Client: My target is a PaaI family thioesterase from Pseudomonadota: MAQSELDCTFPYDPVSDRLGITYARIADGVCLARLDAGPVHCNVFGVVHGAVLFAMADTAMGYALLNVLGGQLRLGSISVTANYLSPVPPGRVSARAALVRQGRTVAFLDCDIADAAGNVCACFSGIFHIRPADKDRQP

My starting design is an 82-residue minibinder: MSAQEQLEAELMALMKMFVAQNGGEVVPEGGEGEAKEKREVVDELLRMISGMSAKVFLYFDKMQDKMTLSQLKQILKFLKEQ

Computed backbone of the complex, before any changes:
């Protein structure tokens, strides 16, 4: 897939690379994830595995927060809740992660996933911790 | 209906009309210059709608290659006039 200005600047994620998930920085607090899901992504029923969708959403939410933190890797998920609304057939899968609220030490994110027909098929919510910035701590 | 909900409904209707005008088919890109310009317009549109509902945002992302550059520019003009 051709790279756009929106598709670069995230840290390398080996899991996403192995799965073929790509990410784009849309805006501060907004990340788009895409996957062309094939047989290797599917569960025994022939639909996209919930764990693959979870990986997309968890990573996209982390990247949306990372954008707001100026690329500083001082975050981590505390809790991620998945709501699988309908089966996801193989094909193009897209996810939008968005920052809902940022406090000093905690951030709230959501992520909706749509199937190739444009139907929202899964919704995620995430609570992330934020570590203090690595400024001079010996003021 | 809030102004934002009305805007999103109008945007959805406009996109669906354009997709339908192209028969729901992927629109072939022209040469390199047109492809680059289309990418730039799409990137700007994604940024402008990034705060809208997920349904609107993800529909645009899915359907962007089913609209012509001219149609995408009309969407951009529509949004900038709001």

How does it sit?

Consultant: These poses and outcomes come from structure prediction, so real binding may differ. Binder helix 3 lies across the target's strands, presenting Phe57, Leu58 and Asp61. Helix 2 touches target Ser4, Leu6 and Ile26, and the connecting loop makes backbone hydrogen bonds to target Arg96.

Client: What happens on editing the binder's leucine 58 to serine?

Consultant: The candidate ranks far worse. Leu58 rests against target Ser94, Ala95, Arg96, Asp112 and Ala114, and with serine no reliable pose emerges. A small polar group probably leaves that patch uncovered.

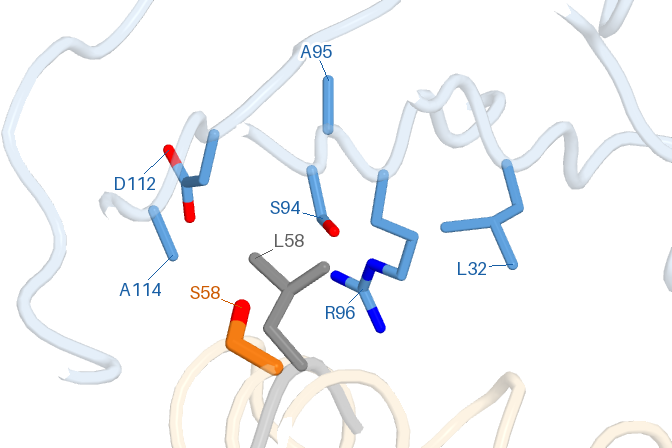
Leucine 58 (gray) to serine (orange), overlaid on the earlier pose, with target Ser94, Arg96 and Ala114 in blue. These views use one predicted model apiece and draw its polar contacts as dashes; some don't hold up in repeat predictions, and the text doesn't count them.

Client: And aspartate 61 to threonine?

Consultant: It is a much poorer predicted binder. Asp61 forms a salt bridge with target Arg34 and hydrogen bonds to target Ser94 and Arg92. The variant cannot be placed confidently, perhaps because threonine lacks the charge.

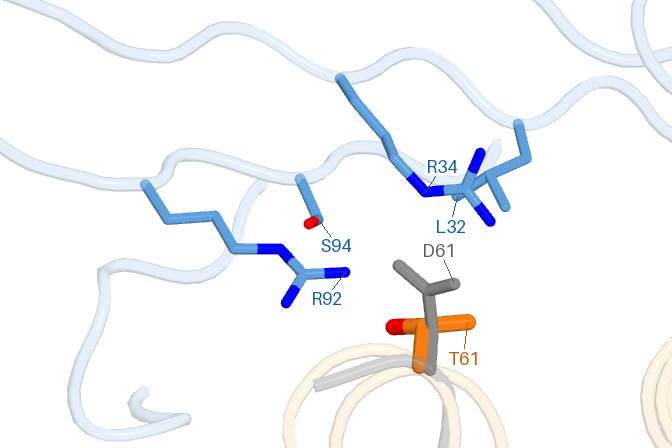
Aspartate 61 to threonine on the earlier pose, with target Arg34, Arg92 and Ser94.

Client: What about leucine 46 to lysine, in helix 2?

Consultant: That ranks far worse. Leu46 leans on target Ile26, a greasy partner that presumably suits a charged lysine badly, and the pose becomes uncertain.

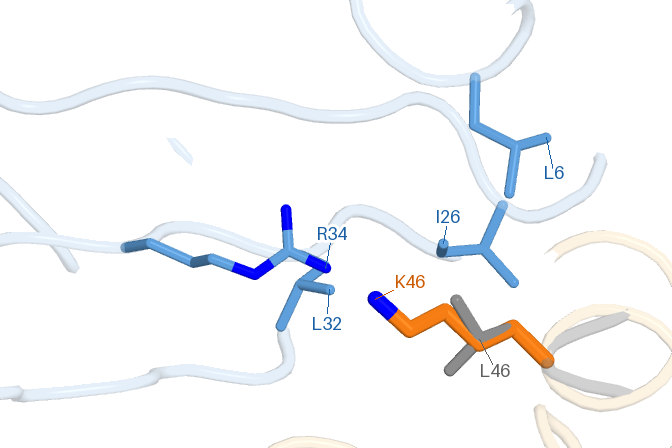
Leucine 46 to lysine on the earlier pose, with target Ile26 and Leu32.

Client: Methionine 52 to aspartate, in the loop?

Consultant: This candidate ranks much worse. Met52 makes a backbone hydrogen bond to target Arg96, and the variant has no dependable pose. Aspartate could make the same bond, so the contacts don't explain it.

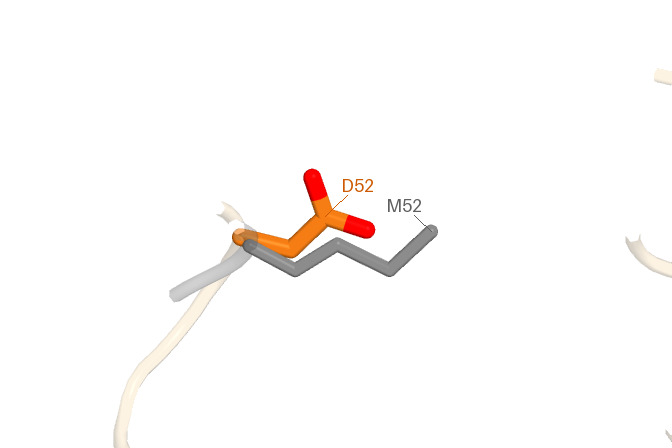
Methionine 52 to aspartate, with no target residue close enough to draw.

Client: Suppose methionine 52 to histidine comes with leucine 58 to valine.

Consultant: Together they give a far poorer predicted binder. No convincing placement remains. Shorter valine may underfill the patch around target Ala95, or histidine may disturb the binder's loop, but the effects can't be separated.

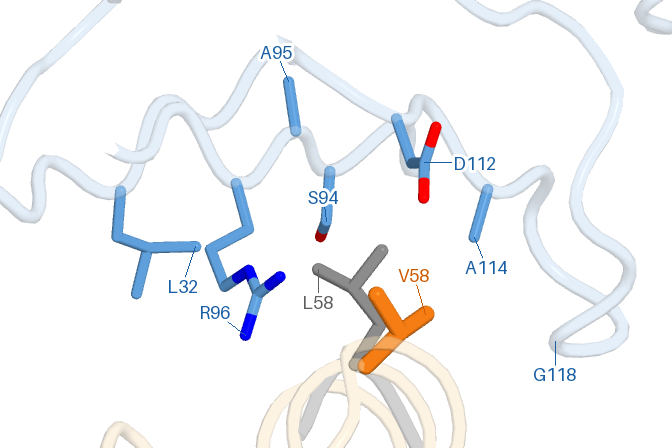
Leucine 58 to valine on the earlier pose, with target Ala95, Arg96 and Ala114.

Client: How does aspartate 43 to glutamate fare?

Consultant: It ranks about level with the incumbent, which is still the starting design. Asp43, in helix 2, touches target Leu6. The longer glutamate sits near the like charge of target Glu5, at no evident cost.

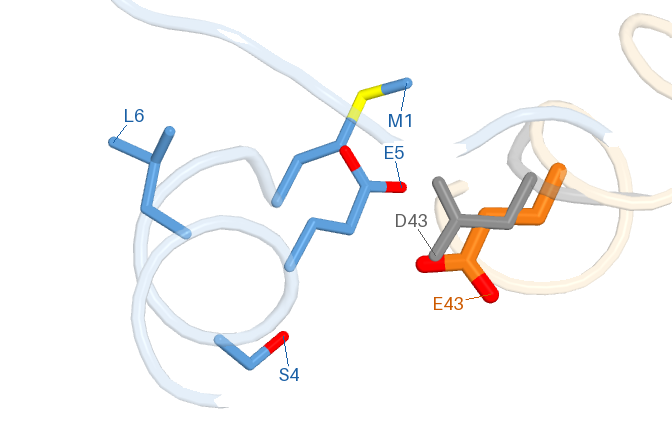
Aspartate 43 to glutamate, with target Ser4, Glu5 and Leu6.

Client: Phenylalanine 57 to glutamate?

Consultant: The result is a much poorer predicted binder. The ring lies against target Ile26, Leu32 and Arg96, whereas glutamate yields no trustworthy pose. This largely hydrophobic surface probably can't compensate for burying a carboxylate.

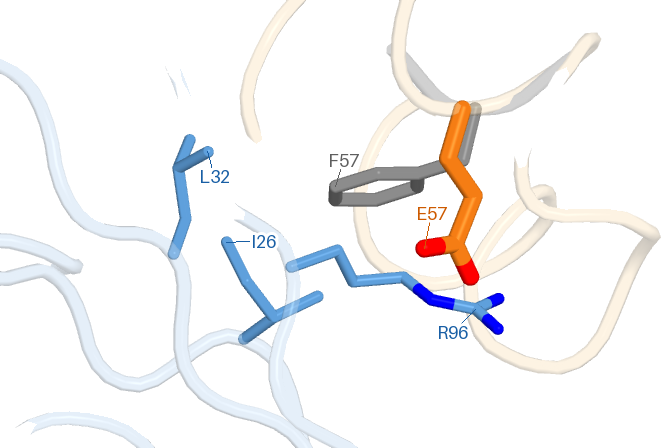
Phenylalanine 57 to glutamate on the earlier pose, with target Ile26, Leu32 and Arg96.

Client: And alanine 54 to serine, in helix 3?

Consultant: The ranking hardly moves. Serine keeps alanine's contact with target Asp112 and adds a hydrogen bond to it, while binder Leu58 loses touch with that residue. The changes may offset each other.

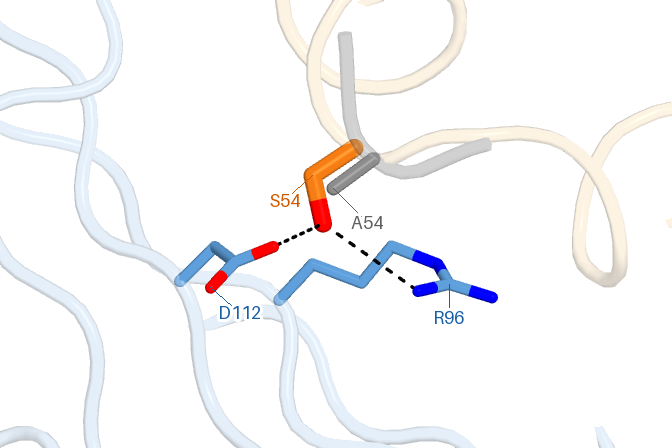
Alanine 54 to serine, with target Arg96 and Asp112.

Client: What does leucine 58 to phenylalanine do?

Consultant: It ranks far better and becomes the incumbent. The ring keeps leucine's partners and extends to target Gly118 and Val120, while binder Ser50 gains target Ile26. The wider coverage plausibly outweighs two losses: binder Ala54's packing against target Asp112, and binder Lys62's hydrogen bond to target Ala116.

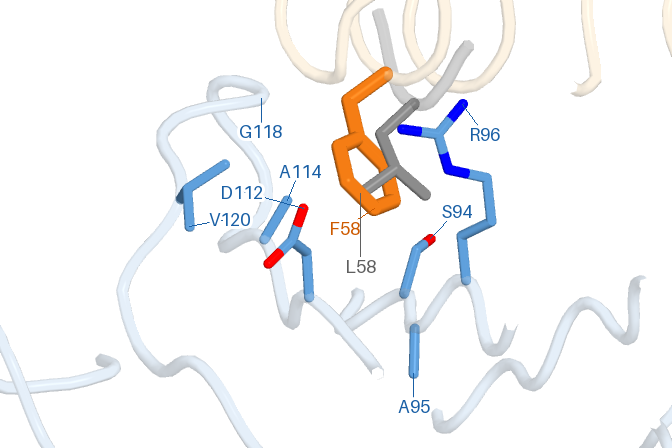
Leucine 58 to phenylalanine, with target Arg96, Ala114, Gly118 and Val120.

Client: With Phe58 in place, what about aspartate 61 to threonine?

Consultant: That is a poorer predicted binder. The salt bridge to target Arg34 and hydrogen bond to target Ser94 disappear, leaving threonine only grazing target Leu32 and Arg34. Binder Lys62 also slips off target Ala116.

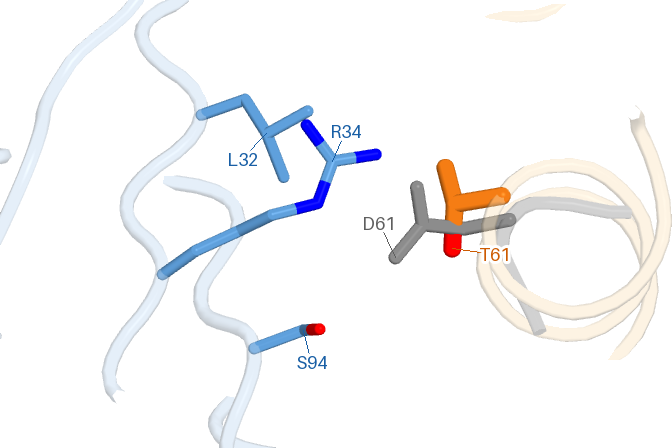
Aspartate 61 to threonine, with target Leu32, Arg34 and Ser94.

Client: And alanine 54 to serine on this incumbent?

Consultant: It ranks about the same. Alanine makes only glancing contact, while serine hydrogen bonds to target Arg96 and Asp112. Such bonds may simply replace ones made with water.

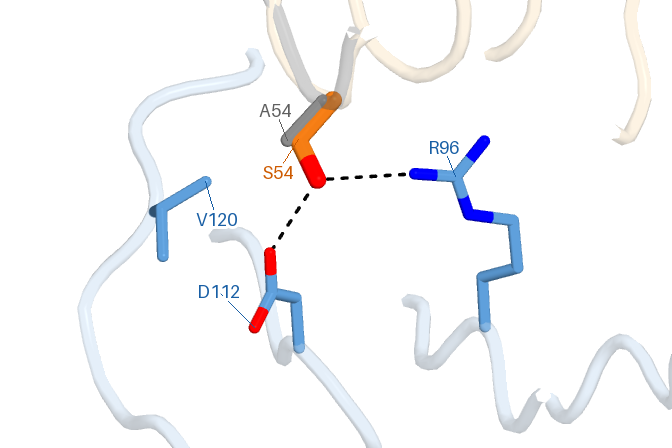
Alanine 54 to serine, with target Arg96, Asp112 and Val120.

Client: How about aspartate 43 to phenylalanine with lysine 62 to valine?

Consultant: The pair ranks better, and both edits carry forward. Asp43 only brushes target Ser4 and Leu6, whereas Phe43 settles against target Arg25 and Ile26. In helix 3, Val62 gives up lysine's hydrogen bond to target Ala117 and touches target Ala116 and Gly118. Added nonpolar packing may help, though neither edit can be credited alone.

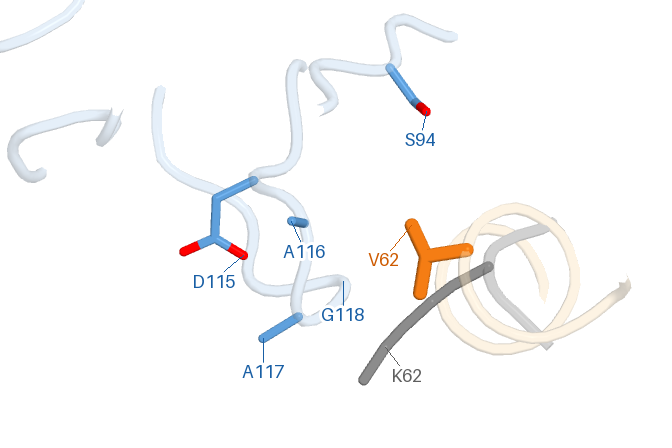
Lysine 62 to valine, with target Ala116, Ala117 and Gly118.

Client: What if the edit is now phenylalanine 58 to leucine?

Consultant: This gives a better predicted binder and a new incumbent. Leucine lets go of target Gly118 and Val120 but reaches target Ile113. Binder Leu46, Ala54 and Met63 gain contacts with target Ile26, Asp112 and Ala117, respectively. The preferred size here apparently depends on the surrounding binder residues.

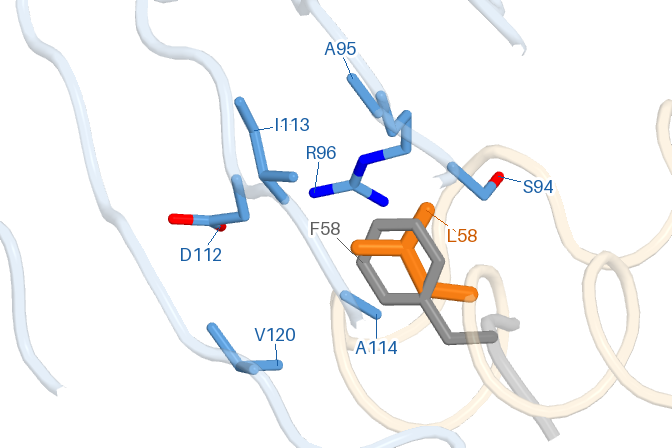
Phenylalanine 58 to leucine, with target Asp112, Ile113 and Val120.

Client: Valine 62 to leucine, plus glutamine 64 to methionine?

Consultant: The candidate ranks roughly level. Val62 touches target Arg92 and Ala116, while leucine spreads over target Arg92, Ser94, Ala114 and Asp115 without apparent benefit. Either residue at binder position 64 scarcely reaches target Arg34.

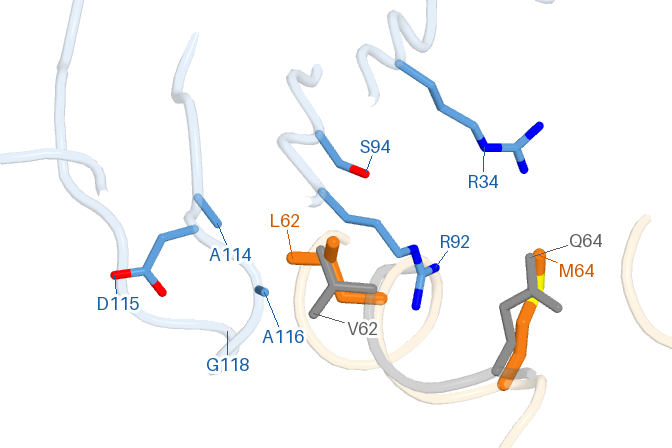
Valine 62 to leucine and glutamine 64 to methionine, with target Arg34, Arg92 and Asp115.

Client: What about aspartate 61 to glutamine?

Consultant: It ranks far worse. Glutamine stays against target Leu32 and Ser94 but loses the Arg34 salt bridge and Ser94 hydrogen bond. Binder Met52 and Phe57 also lose contact with target Arg96 and Ile26, respectively. As with threonine, this suggests the carboxylate anchors the helix.

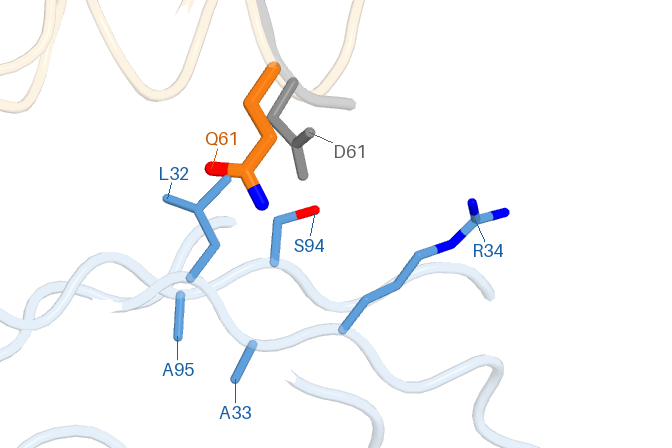
Aspartate 61 to glutamine, with target Leu32, Arg34 and Ser94.

Client: And valine 62 to glutamate?

Consultant: That makes a much poorer predicted binder. Glutamate keeps valine's partners and adds hydrogen bonds to target Ser94, but it also lies against target Asp115. Repulsion between the acids may outweigh the new bonds.

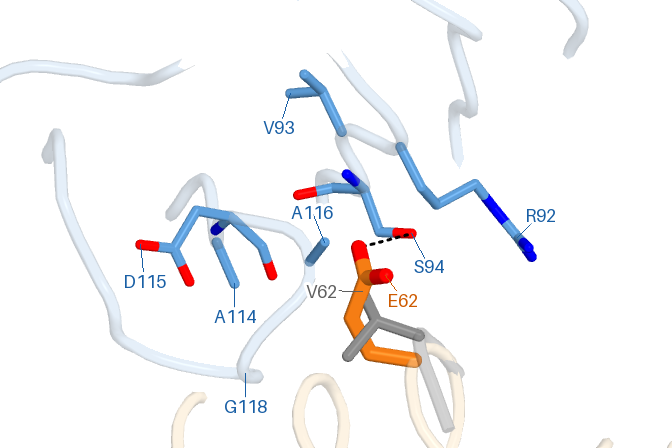
Valine 62 to glutamate, with target Arg92, Ser94 and Asp115.

Client: Serine 53 to glutamate, in the loop?

Consultant: The ranking is essentially unchanged. Both side chains merely skim target Arg96, so the added charge seems to have little to work with.

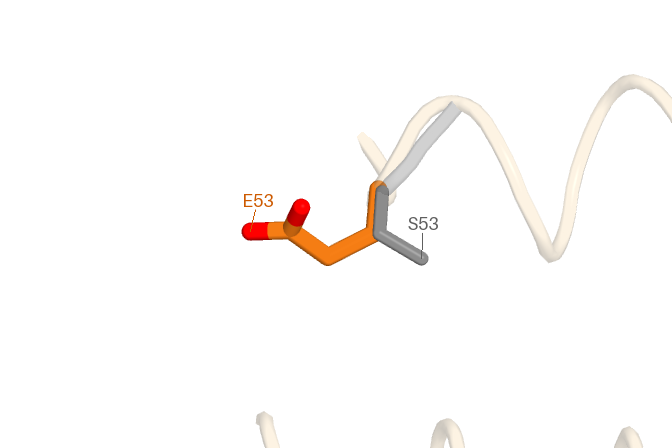
Serine 53 to glutamate, with no target residue close enough to draw.

Client: What comes of leucine 46 to histidine with methionine 52 to glutamine?

Consultant: They rank far worse. The incumbent touches target Ile26 and Arg96 through these positions, and the variant has no reliable pose. Both edits make a hydrophobic residue more polar, and either could be responsible.

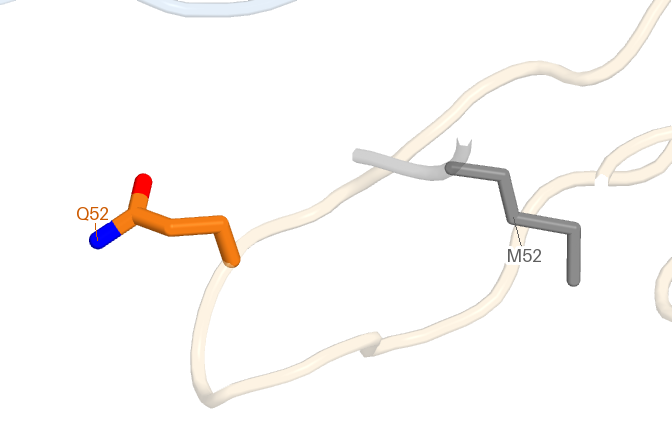
Methionine 52 to glutamine on the earlier pose, with no target residue close enough to draw.

Client: And serine 50 to alanine with valine 62 to glutamine?

Consultant: This ranks about the same, so the incumbent stays. Ala50 keeps the loop's backbone bond to target Arg96 and adds contact with target Val30. Gln62 gains hydrogen bonds to target Arg92, Ala114 and Asp115. Tolerance of this neutral amide fits charge being glutamate's problem, although the paired edit clouds the comparison.

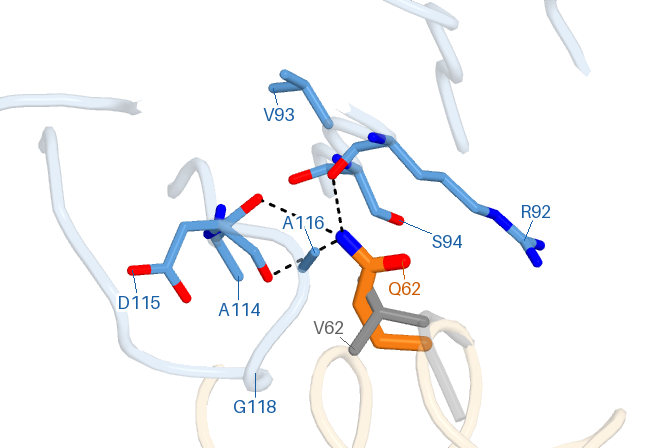
Valine 62 to glutamine, with target Arg92, Ala114 and Asp115.

Client: Which design is best overall?

Consultant: The one carrying aspartate 43 to phenylalanine and lysine 62 to valine, with Leu58 restored. It ranks far better than the start, with a confidently predicted interface.

Its sequence is: MSAQEQLEAELMALMKMFVAQNGGEVVPEGGEGEAKEKREVVFELLRMISGMSAKVFLYFDVMQDKMTLSQLKQILKFLKEQ

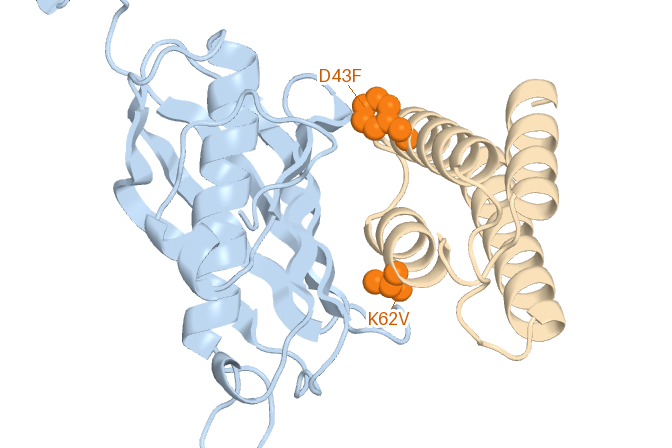
The final complex, with the target pale blue, the binder pale orange and the changed side chains, Phe43 and Val62, as orange spheres.

Client: So what does this target want from a binder?

Consultant: The predictions favor hydrophobic cover for its strands: binder Phe57 over target Ile26 and Leu32, binder Leu46 beside that same isoleucine, and leucine or phenylalanine at 58, depending on context. They also favor binder Asp61 paired with target Arg34, and a Met52 loop whose backbone meets target Arg96. Binder Phe43 and Val62 are favored as a pair.

On the binder, they argue against serine at 58, lysine at 46, acids at 52, 57 or 62, and removing the charge at 61. Extra hydrogen bonds from 54 or 62 bring no predicted gain.